Designing a minibinder against nucleoside 2-deoxyribosyltransferase

This site on nucleoside 2-deoxyribosyltransferase from Alphaproteobacteria posed a mixed chemical problem. It set hydrophobic side chains among polar loops, charges and exposed backbone groups, so a binder had to cover nonpolar surface without stranding hydrogen-bonding partners. All structures and binding changes here were computed, not observed.

Target sequence: MRIYLSGPISGASCEEIADWRMQAAAMLPAGVDVYDPASSPYDAELASDVPKTPSAALARLMHGRLVVDRNKHIIQSSDVMLANFLHSDRASIGSIGEIFWANAFRIPIVIVREQSGNVHDHAMLNAIASVVTSSLEGGCEAALNILGTDARVGGHG

Starting binder, 87 residues: EYEIDYFERIKGIIVIINNVFRENGELYAKIVAHKKDKNKWFSEFEFYKVDESLSEEENLEKAKEIAKELVKEVEEEYLEYKKELEQ

Here is the predicted structure of the unmutated complex.
Amino acid sequence: MRIYLSGPISGASCEEIADWRMQAAAMLPAGVDVYDPASSPYDAELASDVPKTPSAALARLMHGRLVVDRNKHIIQSSDVMLANFLHSDRASIGSIGEIFWANAFRIPIVIVREQSGNVHDHAMLNAIASVVTSSLEGGCEAALNILGTDARVGGHG
Amino acid sequence: EYEIDYFERIKGIIVIINNVFRENGELYAKIVAHKKDKNKWFSEFEFYKVDESLSEEENLEKAKEIAKELVKEVEEEYLEYKKELEQ
Repeated sequence: MRIYLSGPISGASCEEIADWRMQAAAMLPAGVDVYDPASSPYDAELASDVPKTPSAALARLMHGRLVVDRNKHIIQSSDVMLANFLHSDRASIGSIGEIFWANAFRIPIVIVREQSGNVHDHAMLNAIASVVTSSLEGGCEAALNILGTDARVGGHG
Repeated sequence: EYEIDYFERIKGIIVIINNVFRENGELYAKIVAHKKDKNKWFSEFEFYKVDESLSEEENLEKAKEIAKELVKEVEEEYLEYKKELEQ
């Protein structure tokens, strides 16, 4: 059973936003597959890209396409999306795209954001989310409640 | 502000009530019923207009009555799907 973590990669607060994915993984039981696309070395390389040649510019474009295709595939095989927008003051185009993929694949979506004043408080996101909650802990609990089946862990007693 | 946060599992159907938001000055909560069978989800939802003159608990009880109807709708959709597969 897999939880897909979605949210801005570059955050306002390094400690709070950079660490939230690790905090979520720590709150979740060991039998849950927690996928964090932002911890991938592939995404880190994309973020540091400064093209020096025409082939480097083409490689940067192909790299972005591979990230998109990889993430789409992983979302499609996930059981719930946990999207965290706490402390986000800009619309995250990447995360919104991932949410709509999850919606198209009919995967339940948990959105974590401030109850008011967050730019992601938007009619379309509110309509497709199964849960909107205001704490990361609440989001993880909601994701576990959705997953609540015997299919969590390979069967060793 | 109001925060409604409710989860229940009834006969394999997940009921979620929260997603409180404002639209044109009115406060709403979302009520969702989900059921998964293999790779297919069955879902119904409804928006509940929160009565801000009532407590959060009173509003939750009203939303739960709507949720009971959504559970029935999801059950009926699922049963109809199962009948079609048997044909």

Every replacement was made in the binder, and each trial was compared with the parent sequence, meaning the best design up to that point.

Trial 1. The R9→Q + F21→K + K36→R variant was predicted to bind less tightly than the parent sequence. Binder R9 had hydrogen-bonded to the backbone of target N145, F21 had rested against target N126, and K36 had formed a salt bridge with target D79. The variant had no reliable pose, and no single replacement could be blamed.

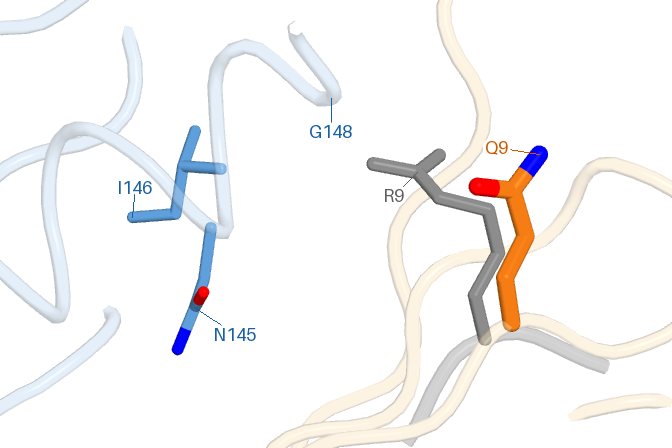
R9→Q beside target N145, I146 and G148, with the old side chain gray, the new one orange and target residues blue. The close-ups each come from a single predicted structure, whose polar contacts are dashed; the description keeps to bonds found in a majority of the models.

Trial 2. Swapping in V20→E left a weaker predicted binder. The valine, on the binder's second strand, had only grazed target R113 and Q115. Glutamate might have paired with that arginine, but no dependable pose emerged, suggesting that a negative charge was poorly accommodated here.

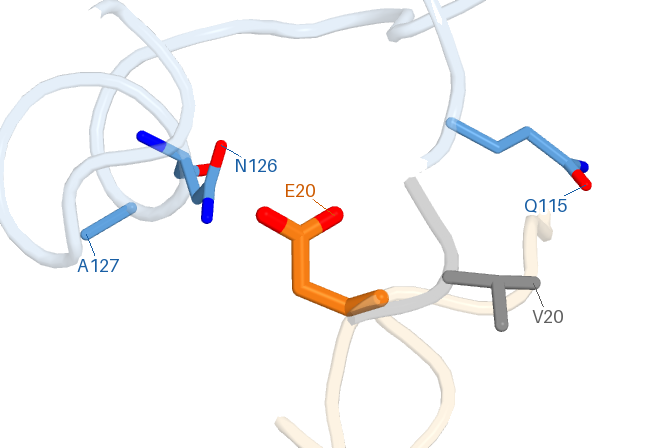
V20→E with target Q115, N126 and A127.

Trial 3. With H34→E, the binder was expected to hold the target less strongly. The histidine, on the third strand, had hydrogen-bonded to target S130. Glutamate can also accept a hydrogen bond, yet the variant could not be placed with confidence. Losing the ring or adding a charge may have been responsible.

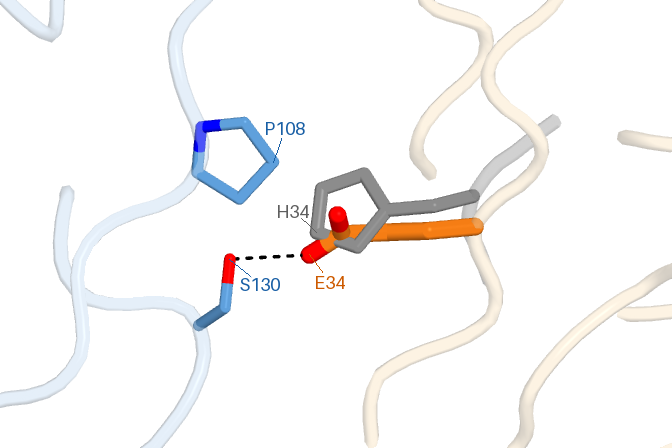
H34→E with target P108 and S130.

Trial 4. After K30→L, the modelled interface was far less stable. The third-strand lysine had lain against target A127 and hydrogen-bonded to the backbone of target A127 and A129. Leucine has no side-chain donor for those carbonyls, which probably explained why no convincing pose remained.

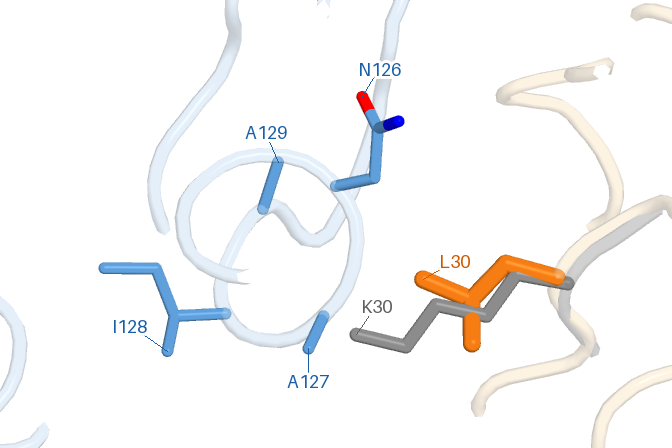
K30→L laid onto the earlier design's pose, with target N126, A127, I128 and A129.

Trial 5. E1→N + R9→T + K36→H was computed to reduce affinity. Binder E1 had only brushed target Q115 and S116, but R9 and K36 had made the links to target N145 and D79. Shorter, largely uncharged side chains may have been unable to replace them, although the pose was too uncertain to tell.

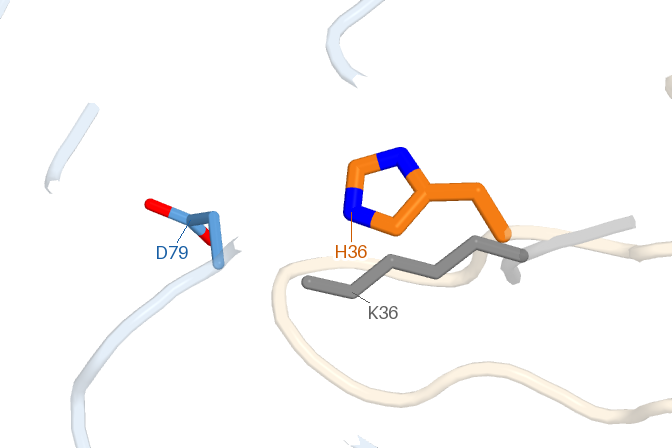
K36→H with target D79.

Trial 6. The V20→I variant was predicted to bind about as tightly as the parent sequence. Where valine had made only glancing contact, isoleucine packed against target N126 and V132, and its backbone hydrogen-bonded to target R113. The added contacts brought no clear benefit, so valine stayed.

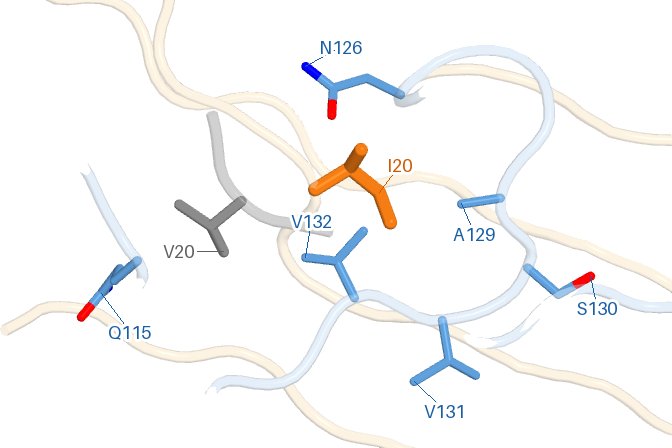
V20→I with target Q115, N126, V131 and V132.

Trial 7. Swapping in H34→Y + S53→N gave a roughly equal binder in the model. Tyrosine kept the hydrogen bond to target S130 and packed against target P108 and S130, while binder I16 lost its contact with S130. Loop position 53 had no lasting target contact either way. A polar ring seemed to suit position 34, but neither replacement was kept.

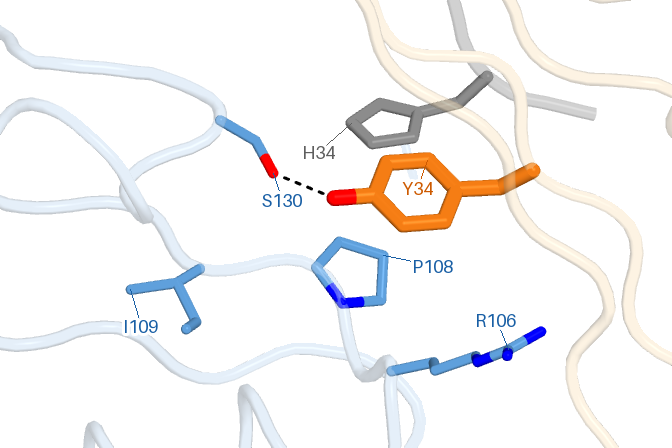
H34→Y with target R106, P108, I109 and S130.

Trial 8. Edited by F7→E, the binder was expected to bind much less strongly. The phenylalanine, on the first strand, had lain against N145 in a target helix. No trustworthy pose was found with glutamate, probably because a charged group was a poor substitute for a broad nonpolar face.

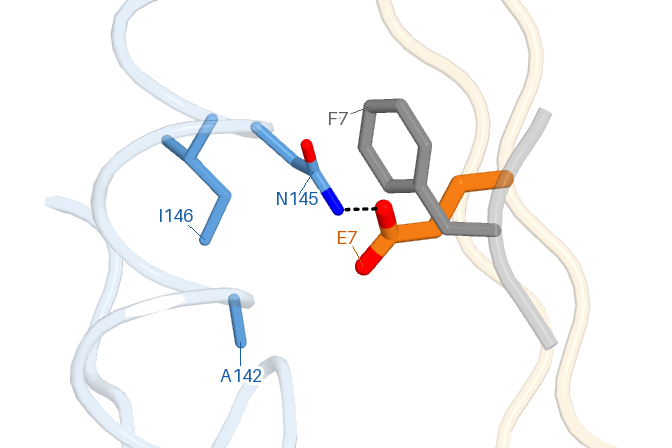
F7→E with target A142, N145 and I146.

Trial 9. The modelled interface after K30→R was more stable. Arginine kept lysine's hydrogen bonds to the backbone of target A127 and A129, added one to the backbone of target I128, and packed against A127 and I128. Binder W41 also gained a hydrogen bond to the backbone of target D79. The guanidinium group's several donors plausibly suited this cluster of carbonyls, which leucine could not satisfy. R30 entered the parent sequence.

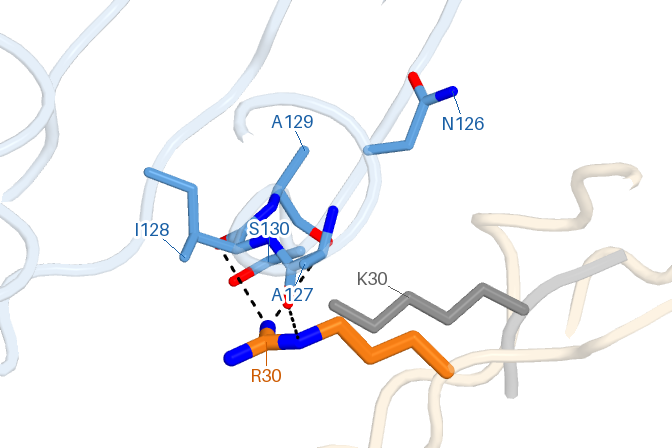
K30→R with target N126, A127, I128, A129 and S130.

Trial 10. F21→S was computed to lower affinity. Phenylalanine had packed against target N126, which serine hardly reached. Binder N19 lost hydrogen bonds to the backbone of target N126 and A129, and binder I16 lost contact with target S130. Binder R30 gained contacts, but binder K40 came near the like-charged target R106. In this background, the ring apparently helped seat the second strand.

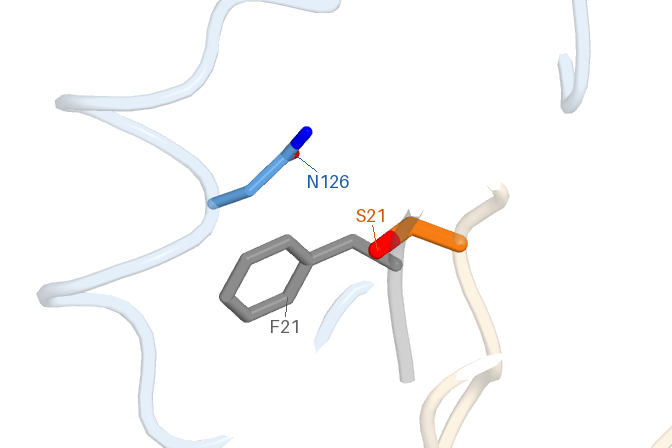
F21→S with target N126.

Trial 11. The F7→G + I16→M + E77→Q variant was predicted to bind far less tightly than the parent sequence. Binder F7 had covered target N145 and I146, I16 had packed against target S130, V131 and I146, and E77 had just reached target R106. No reliable pose remained. Disturbing two hydrophobic contacts at once was a likely cause, though the replacements were not tested separately.

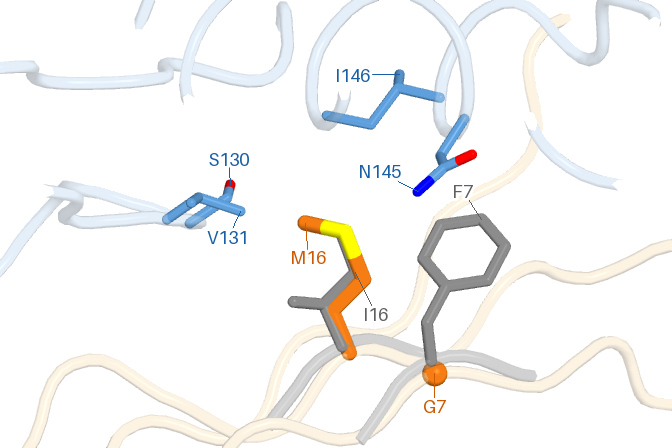
I16→M + F7→G laid onto the earlier design's pose, with target S130, V131, N145 and I146.

Trial 12. Swapping in Y2→K made a stronger predicted binder. Neither residue at this N-terminal loop position touched the target consistently, so the contacts did not explain the gain. K2 was carried forward.

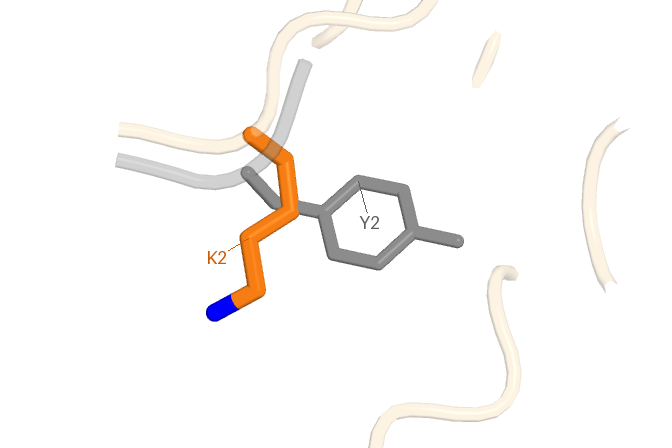
Y2→K, with no target residue close enough to be drawn.

Trial 13. With D5→V + V20→H + F21→S, the binder was expected to bind more strongly. Positions 5 and 20 had lacked stable contacts in the parent sequence. Now V5 brushed target V131 and T133, H20 hydrogen-bonded to and packed against target N126, and S21 lay loosely near target R113, Q115 and D121. The pose shifted, linking binder E1 to target Q115 and binder E3 to target T133, while binder R9, I16 and N19 each lost a contact. H20 may have taken over F21's role at N126, making the previously costly serine tolerable. All three were kept, with no individual credit possible.

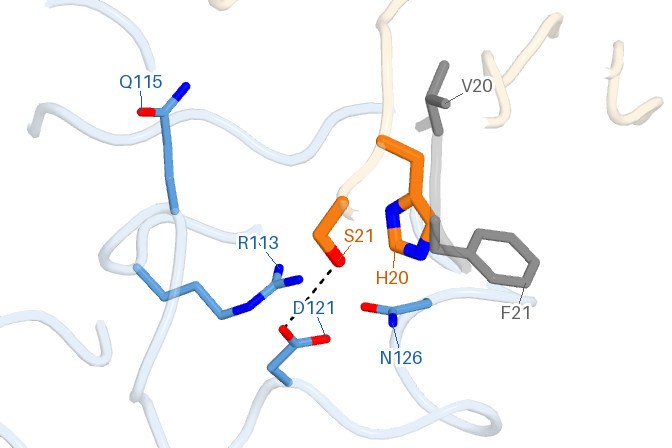
V20→H + F21→S with target R113, Q115, D121 and N126.

Trial 14. After F7→I + F42→Y, the modelled interface was much less stable. Isoleucine still packed against target A142 and N145, and position 42 still only skimmed target R106. However, the pose moved and binder E77 lost its salt bridge to R106. Position 7 may have needed the ring's shape as well as its hydrophobicity, but F42→Y could also have contributed.

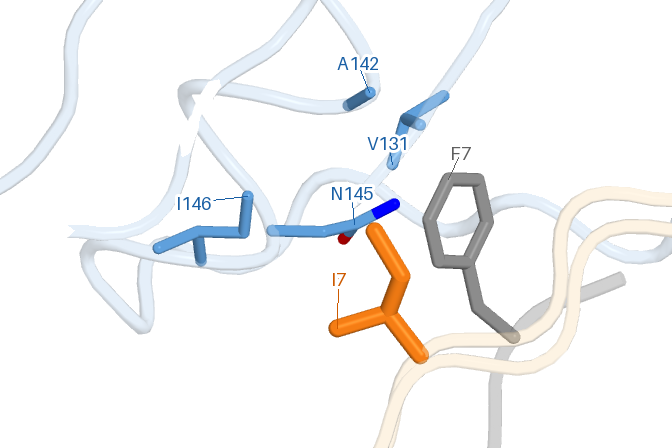
F7→I with target V131, A142, N145 and I146.

Trial 15. A29→I + K49→L was computed to enhance affinity, and both joined the parent sequence. These positions, on the third and fourth strands, had no sustained target contact before or after. The larger nonpolar surfaces might have steadied the binder's own sheet, but the interface offered no explanation.

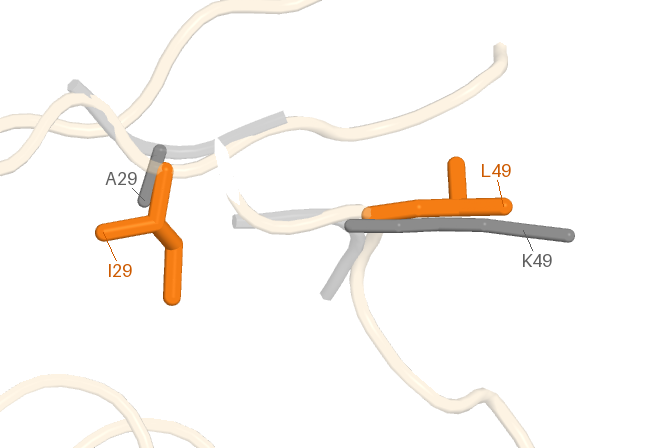
A29→I + K49→L, with no target residue close enough to be drawn.

Trial 16. The E3→H variant was predicted to bind far less tightly than the parent sequence. The loop glutamate had hydrogen-bonded to target T133 and S134. Histidine packed against target Q115, V132, T133 and S134, but kept only the hydrogen bond to the S134 backbone. Binder I14 also lost contact with target I146, and binder E77 with target R106. Broader packing apparently could not replace a carboxylate accepting bonds from two hydroxyls.

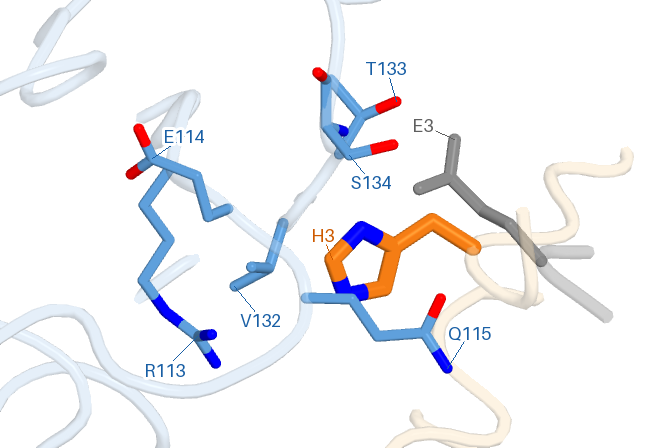
E3→H with target R113, Q115, V132, T133 and S134.

Trial 17. Swapping in E3→Y left a weaker predicted binder. Tyrosine packed against the same target residues as histidine had, and both it and binder H20 hydrogen-bonded to target R113. The bonds to target T133 and S134 were gone, again suggesting that they mattered more than added surface. E3 stayed.

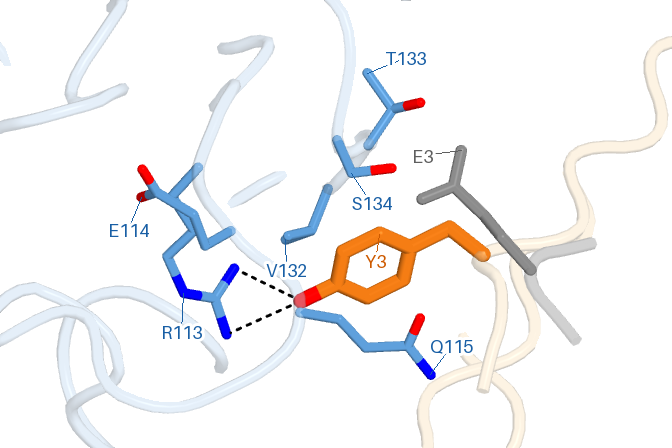
E3→Y with target R113, Q115, V132, T133 and S134.

The best design came from trial 15 and carried Y2→K + D5→V + V20→H + F21→S + A29→I + K30→R + K49→L. It was predicted to bind far better than the start, with a confidently modelled interface.

Final sequence: EKEIVYFERIKGIIVIINNHSRENGELYIRIVAHKKDKNKWFSEFEFYLVDESLSEEENLEKAKEIAKELVKEVEEEYLEYKKELEQ

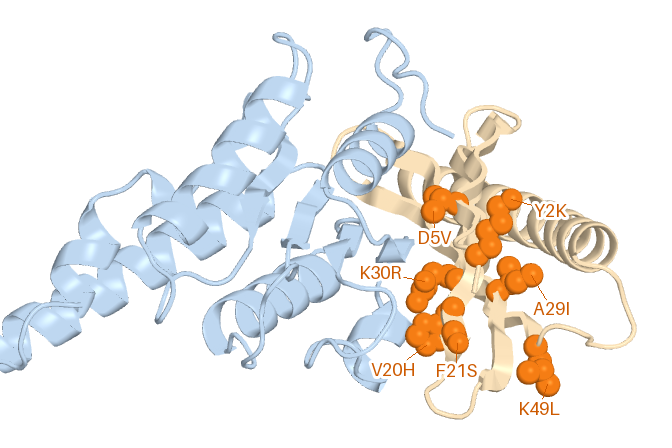
The whole final complex, with the target pale blue, the binder pale orange and side chains that differ from the start as orange spheres.

The predictions favored a hydrophobic patch flanked by well-placed polar groups. Binder V5, F7, I14 and I16 together covered target V131, A142, N145 and I146, with phenylalanine the preferred residue at 7. Position 30 wanted a long hydrogen-bond donor, with arginine the best tried, for the backbone around target N126 to A129. Position 3 wanted glutamate for target T133 and S134, and position 34 a polar ring for target S130. A ring against target N126, from binder position 20 or 21, also appeared useful.

Binder R9, N18, W41 and F47 made further contacts, and binder K36 and E77 formed salt bridges with target D79 and R106, though none of these was tested alone. The predictions argued against glutamate at binder positions 7, 20 and 34, leucine at 30, histidine or tyrosine at 3, and serine at 21 without accompanying changes.